Reshaping a nanobody against a GLPGLI family protein

The nanobody covers a mixed surface on its target, a GLPGLI family protein: aromatic side chains from helix and strand, alongside arginines, lysines and glutamates.

Target sequence: MKKQIPFLLFLVFIQFQSLQAQQETAQQVLEKAIAYHDPNGNWGGLKTTFKVTMTTPERPERVSTIQVDFPKQVFNLTVKQAENTSHFKITNDGCDITLNGSAEFSEEDKEKMRLTCERGNFMKDYYTYLYGLPMKLNDPGTQLNPKVQKKTFKGKEYLVLNVTYDAEVGTDEWYFYFDPSTYAMEVYQFYHDESKNDGEYILLEGIEEINGIKMPKTRAWYVNKDNKYLGTDTLDKI

Starting binder: QVQLQESGGGLVQPGGSLRLSCAASGTSFGFFDMGWYRQAPGKERELVASIYLMGLAEYAESVEGRFTISRDNVKNTLYLQMNSLKPEDTAMYYCRDESSYSWGQGTQVTVSS

This is the structural model for those sequences.
């Protein structure tokens, strides 16, 4: 009887090791990453204002103030660069643009500063996508590769999710890099054509907590092909 | 200050193709929006194509499906691939850095039989 007890304990120990060896699915990794960044599920109903300061090696900074009200589907963007301040208001009913407080501006200024609703809608999509990651990876038209990669990138091992989109949403190939112990998103990377190693990677550092959401504080952009530094977006809550 | 230089213009027959290049010096433009514009004699300058951060592109309706904007951030170069050229595409073509508002000198495209 005592001889059988050690054998049974050994079999149980083997089963525990086998269960611990099971690999997480991509969906499980994504769910844990969302639980890290948005533990209270606050992204979908977000109503807030935040500031993004863009810095580059050789140009004046650009300061953007972003106001979102997702329940009302309202987006406001104020851009200050050099001596000009532009404002874009995007709603379901349309788009309103001002330059230096005036809704009346010349065709030359319109062209010069791209004061168009097309640009306003692009900037809305840009800020609501990149600042809503990884939660936005649950959006319709997202194709999550079920295979999780384990990848060493700049001296650290990550869990990596491969994401593509339905053609009407986008054509780039995306990779999202998560810390294997915390599930924090620390890098995202995209390719227009992966065989050409084109596109960029973005290093995410720090946390700015906005409405209980842990958002990366800095987003540093680099070229995939040669690691050339392009610039940094810095997030501040207001 | 960004300095921009266009090249690749020329004379081409209808249905032909050209590839325009815009080389930047003095600073990188890969983090900023860029555009191609054109101006035919006696007409206002018009936007032809834009490329945004992350490589998303938009086109004027008159060129959509025929023209492709792209950039190479390693070479610091913006491109416009122009296919199925028509006589109405005849213009001086300019590249532009949308953040500094800098213009290139232009390159002439002439589509004529």

Every structure and binding effect here is computed, not measured. Numbering is sequential along each chain, without an antibody scheme. Each variant is built on and compared with the incumbent, the best design so far.

Variant 1. Binder Y101, in CDR3, rests against target K112 and M113. Is Y101W predicted to help, hurt or be neutral? Result: It helps and is carried forward. Tryptophan keeps only the K112 contact, so its own contacts do not explain the gain.

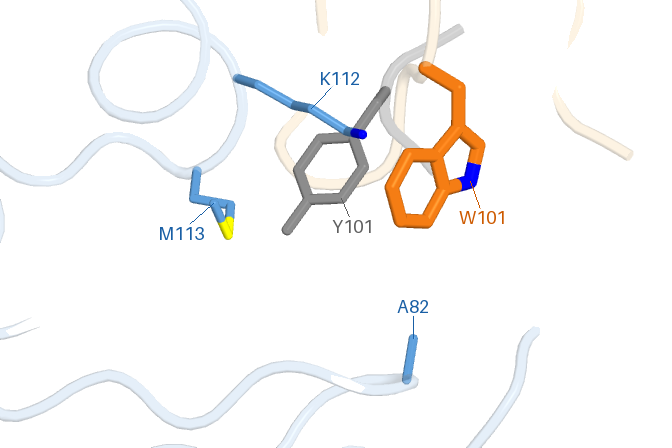
Y101W, with the old side chain gray, the new one orange, and target A82, K112 and M113 blue. Only one of the repeated predictions is pictured each time, with dashes for its possible hydrogen bonds; the text counts only contacts that most of the models share.

Variant 2. Binder E98, in CDR3, forms salt bridges with target R62 and R119. Is E98W expected to reinforce the interaction? Result: Yes, greatly, and it joins the incumbent. Tryptophan hydrogen-bonds to target E111 and lies against K112 and R114. In this pose, its broad ring probably suits their long aliphatic stems.

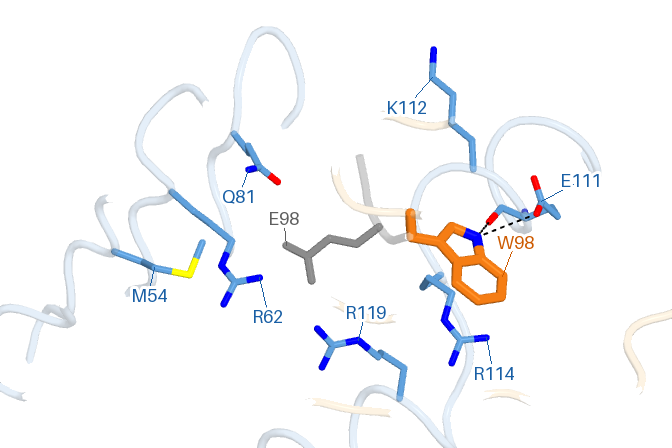
E98W among target R62, E111, K112, R114 and R119.

Variant 3. Binder M54, in CDR2, contacts target Y126, W174, F190 and W221. What is the predicted effect of M54A on binding? Result: Negative, so methionine stays. Alanine loses Y126 while keeping the others, and with these binder neighbours it may underfill the aromatic patch.

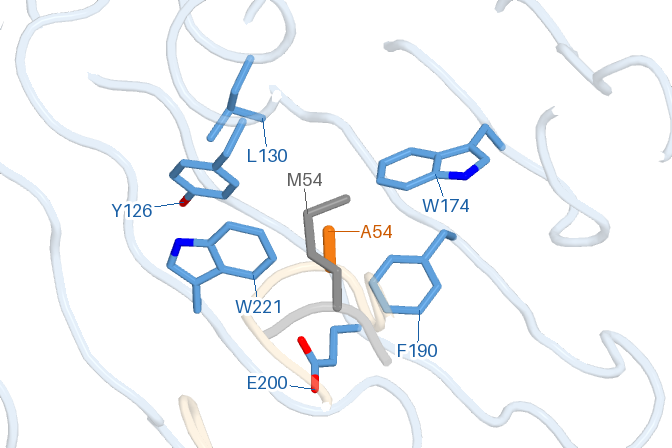
M54A beside target Y126, W174, F190 and W221.

Variant 4. In CDR1, binder T27 hydrogen-bonds through its backbone to target E58, and G30 grazes target L230. Binder G55 in CDR2 skims target H192, while W98 engages target E111, K112 and R114. How do T27I, G30L, G55L and W98Y rate together? Result: They are predicted to hurt badly and are discarded. No reliable binding arrangement emerges, so contacts cannot identify a culprit.

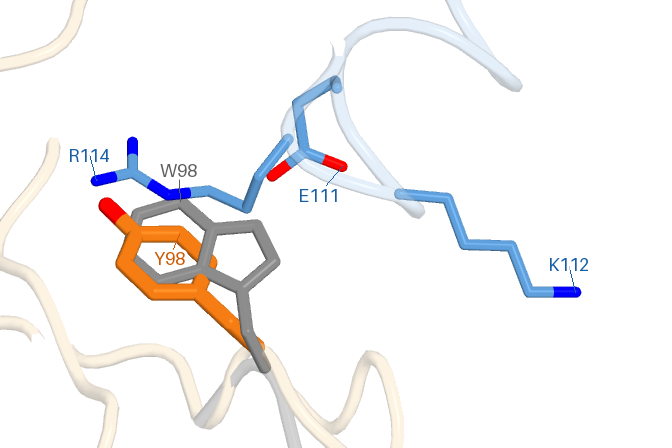
W98Y, laid onto the earlier design's pose, with target E111, K112 and R114.

Variant 5. Binder F29, in CDR1, has no consistent target contact. Is F29Y expected to strengthen binding? Result: No, binding is likely left as is, and the incumbent stands. Tyrosine meets target P57, E58 and R59, but binder F31 loses target M54 and T56, perhaps cancelling the benefit.

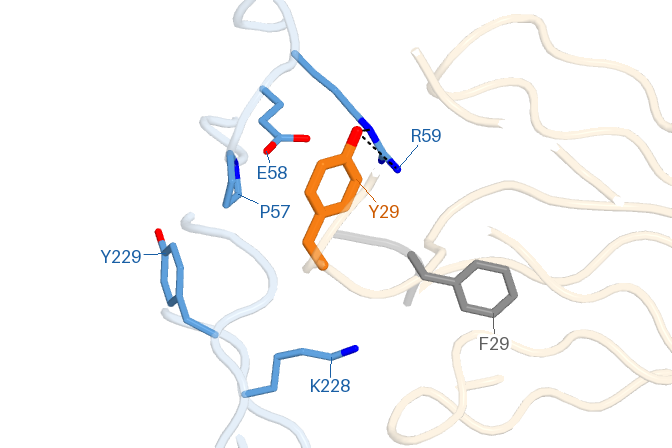
F29Y, with the old binder laid onto the new pose, beside target P57, E58 and R59.

Variant 6. Binder Y52, in CDR2, leans on target R119 and F122. What is the computed effect of Y52F? Result: Negative, so tyrosine stays. Phenylalanine contacts target R114 and F122, while binder S50 loses its hydrogen bond to R114. The cost may lie in disturbed neighbours, since the hydroxyl itself has no evident target partner here.

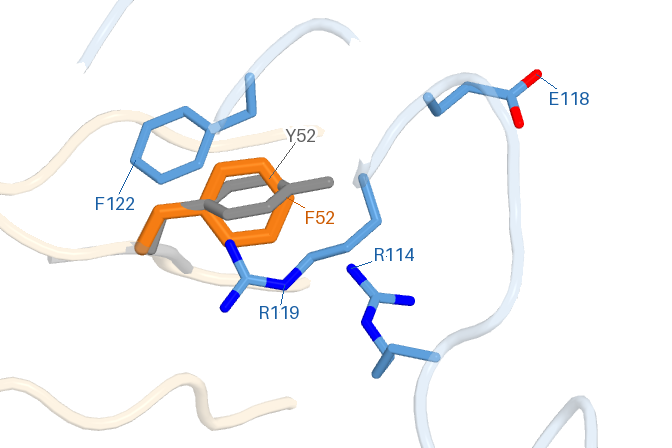
Y52F near target R114, R119 and F122.

Variant 7. Binder F32, in CDR1, touches target M54, T56 and R59, while D97 in CDR3 has no steady partner. Binder Y52 contacts target R119 and F122, and W98 holds the target's E111 region. Are F32L, Y52W, D97N and W98H predicted to help, hurt or be neutral? Result: They hurt severely and are dropped. The binder cannot be placed with confidence, leaving the cause unresolved.

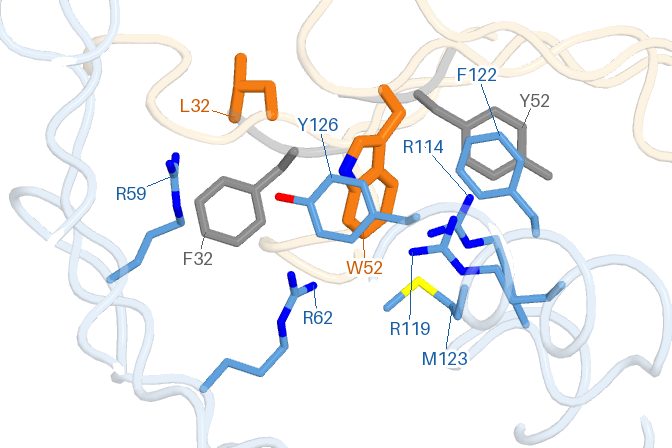
Y52W and F32L with target R59, R119 and F122.

Variant 8. Binder L53, in CDR2, sits against target Y126 and W221. Is L53R expected to reinforce the interaction? Result: No, it changes little and is not kept. Arginine retains both contacts, hydrogen-bonds to Y126 and forms a salt bridge with target D233. Repulsion from nearby target R62 may offset these gains.

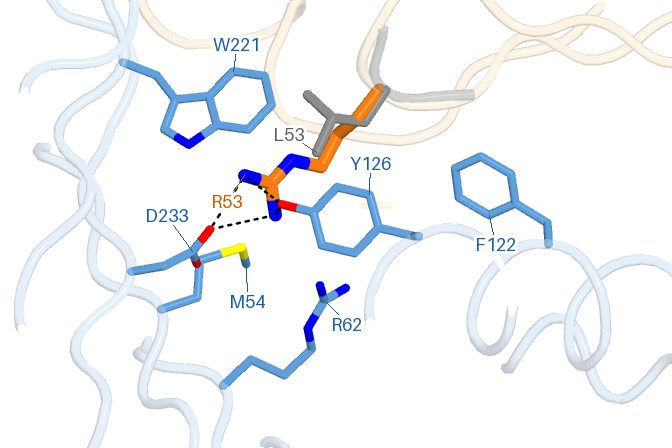
L53R among target R62, Y126, W221 and D233.

Variant 9. Binder F32 contacts target M54, T56 and R59. In CDR2, L53 and L56 cover target Y126, W221 and F122, while S99 in CDR3 brushes target R59. What is the predicted effect of F32P, L53W, L56T and S99D? Result: Strongly negative, and the incumbent remains. No dependable pose is found. Proline might distort CDR1 or tryptophan crowd the interface, but neither is tested alone.

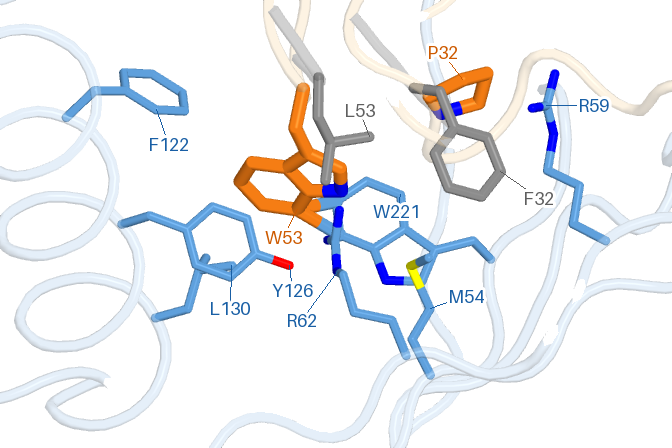
L53W and F32P with target M54, R59, Y126 and W221.

Variant 10. Binder G26 in CDR1 and G55 lightly touch target E58 and H192, respectively. In CDR3, R96 forms a salt bridge with target E111, which binder W98 also engages. How do G26A, G55S, R96Y and W98N rate? Result: They are predicted to hurt and are set aside. Alanine remains peripheral, serine meets H192, and tyrosine hydrogen-bonds to the target's K112 backbone. Asparagine makes only glancing contacts. Losing tryptophan's packing and the bonds from positions 96 and 98 to E111 plausibly outweighs the gains.

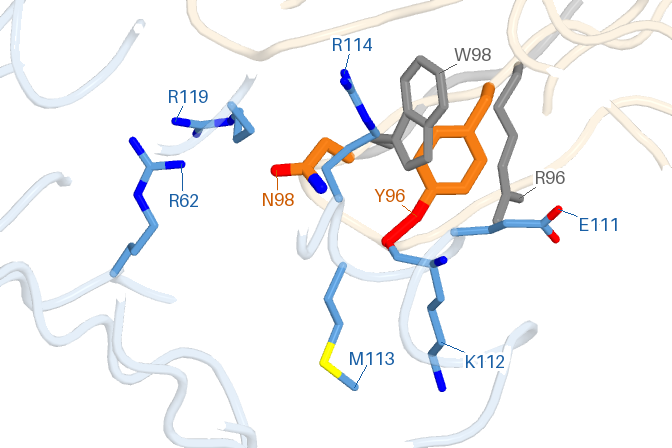
W98N and R96Y near target E111, K112 and R114.

Variant 11. Binder W101 rests on target K112 and hydrogen-bonds to its backbone. Is the reversion W101Y expected to strengthen binding? Result: No, it fares about the same, and tryptophan stays. Tyrosine still contacts K112, and binder D97 gains a salt bridge with target R59. Either ring seems adequate in this design.

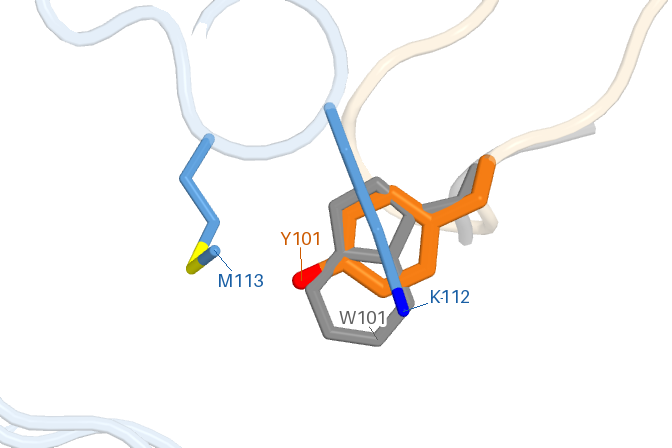
W101Y beside target K112 and M113.

Variant 12. Binder S28, in CDR1, grazes target T56, P57 and L230, and S99 skims target R59. Binder F32 contacts target M54, T56 and R59, while W98 holds target E111, K112 and R114. What is the computed effect of S28D, F32I, W98E and S99D? Result: Strongly negative, so none is kept. Binder D28 forms a salt bridge with target K228, E98 with target R114, and D99 with target R59 and R62, but isoleucine retains only R59. The charge pairs apparently fail to compensate for lost aromatic packing.

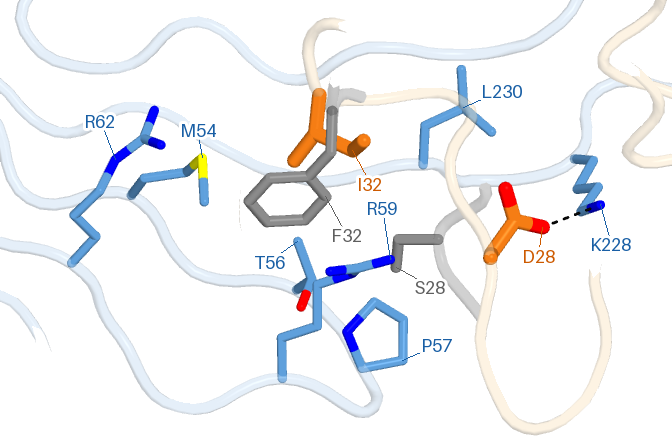
S28D and F32I with target M54, T56, R59 and K228.

Variant 13. In CDR1, F29 lacks a steady partner, while F31 covers target M54, T56, W221, L230 and G231. Binder L53 touches target Y126 and W221, and L56 touches target F122. Are F29Y, F31L, L53R and L56F predicted to help, hurt or be neutral? Result: They help, and all are carried forward. The pose shifts and binder L31 has no steady contact. Tyrosine meets the target's P57–R59 loop, arginine pairs with target D233, and phenylalanine spans target F122, Y126 and Y129. F29Y and L53R are each neutral alone, so the gain may come from the other substitutions or from the combination.

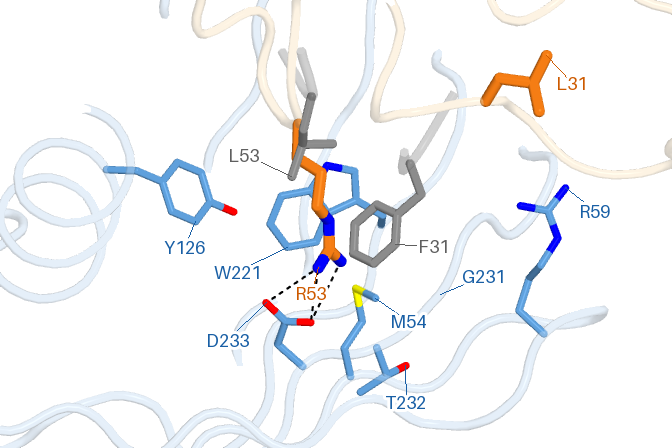
L53R and F31L among target M54, Y126, W221 and D233.

Variant 14. Binder M54 now contacts target L130, W174, Y188, F190, I202 and W221. Is M54A expected to reinforce this interface? Result: No, it is likely left as is, and the incumbent stands. Alanine keeps W174 and W221, while binder F32 regains target T56. The larger CDR2 neighbours may make methionine less necessary than in variant 3.

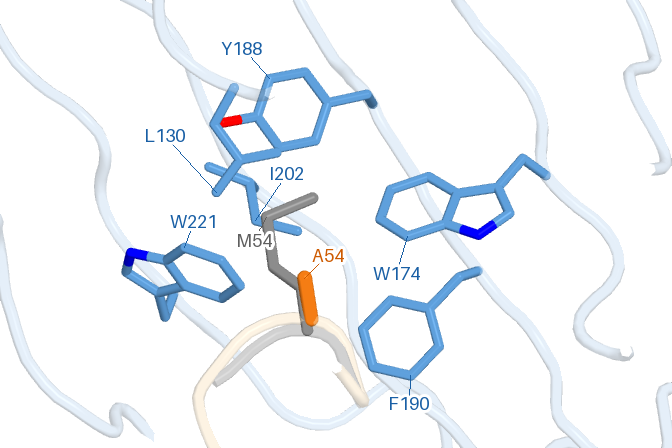
M54A with target L130, W174, F190 and W221.

Variant 15. Binder Y52 hydrogen-bonds to target R62 and contacts target F122, M123 and Y126, while binder M54 occupies the patch around target W174. In CDR3, W98 engages target E111 and R114, and S100 brushes target R59. What is the predicted effect of Y52F, M54A, W98E and S100T? Result: Positive, giving a new incumbent. Phenylalanine loses the hydrogen bond but adds target M54, alanine touches target W174 and W221, and threonine stays peripheral. Glutamate pairs with target R114 and hydrogen-bonds through its backbone to target Q81. Binder D33 now pairs with target R62, perhaps making the hydroxyl dispensable, though no single substitution can take the credit.

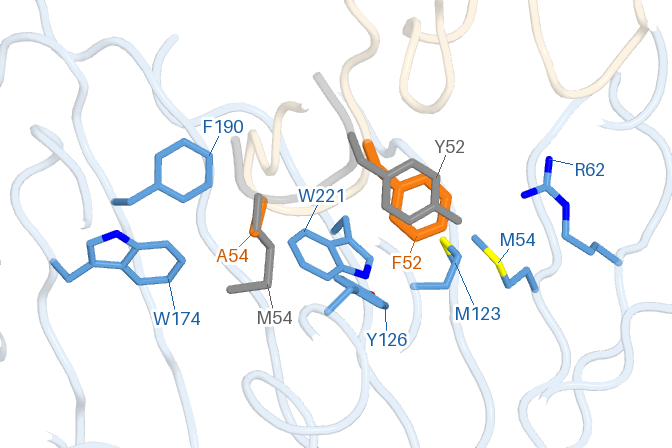
Y52F and M54A among target M54, R62, Y126, W174 and W221.

Variant 15 is the best design overall, predicted to bind far better than the start. It carries F29Y, F31L, Y52F, L53R, M54A, L56F, S100T and Y101W.

Final binder: QVQLQESGGGLVQPGGSLRLSCAASGTSYGLFDMGWYRQAPGKERELVASIFRAGFAEYAESVEGRFTISRDNVKNTLYLQMNSLKPEDTAMYYCRDESTWSWGQGTQVTVSS

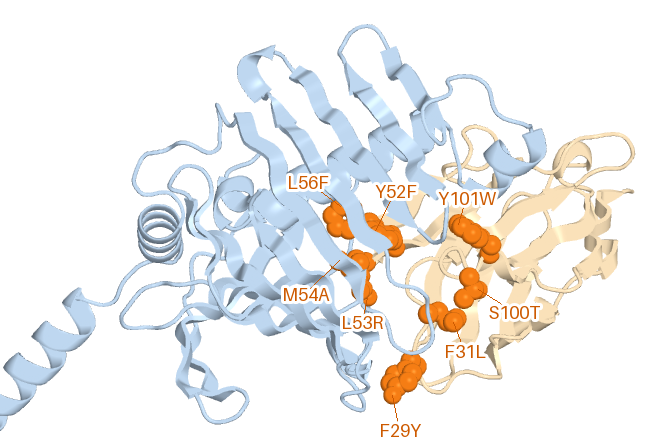
The final complex, with the target pale blue, the binder pale orange and side chains that differ from the start as orange spheres.

The predictions favor a CDR2 that covers the target's aromatic patch: rings at binder positions 52 and 56 against target F122 and Y126, and, in the final pose, an arginine at 53 lying along target W221 to reach D233. Binder position 54 prefers methionine to alanine in the earlier pose, but can be small after the shift.

In CDR1, they favor aromatic side chains at 29 and 32, against the target's M54–E58 stretch. Around the charged surface, binder D33 and D97 pair with target arginines, while binder R96 and a ring at 101 hold target K112. Binder position 98 can use tryptophan or glutamate, depending on the rest of the design.

The predictions argue against trading packing wholesale for charge pairs, and against replacing binder F32: every variant that does so fares far worse, although each also carries other substitutions.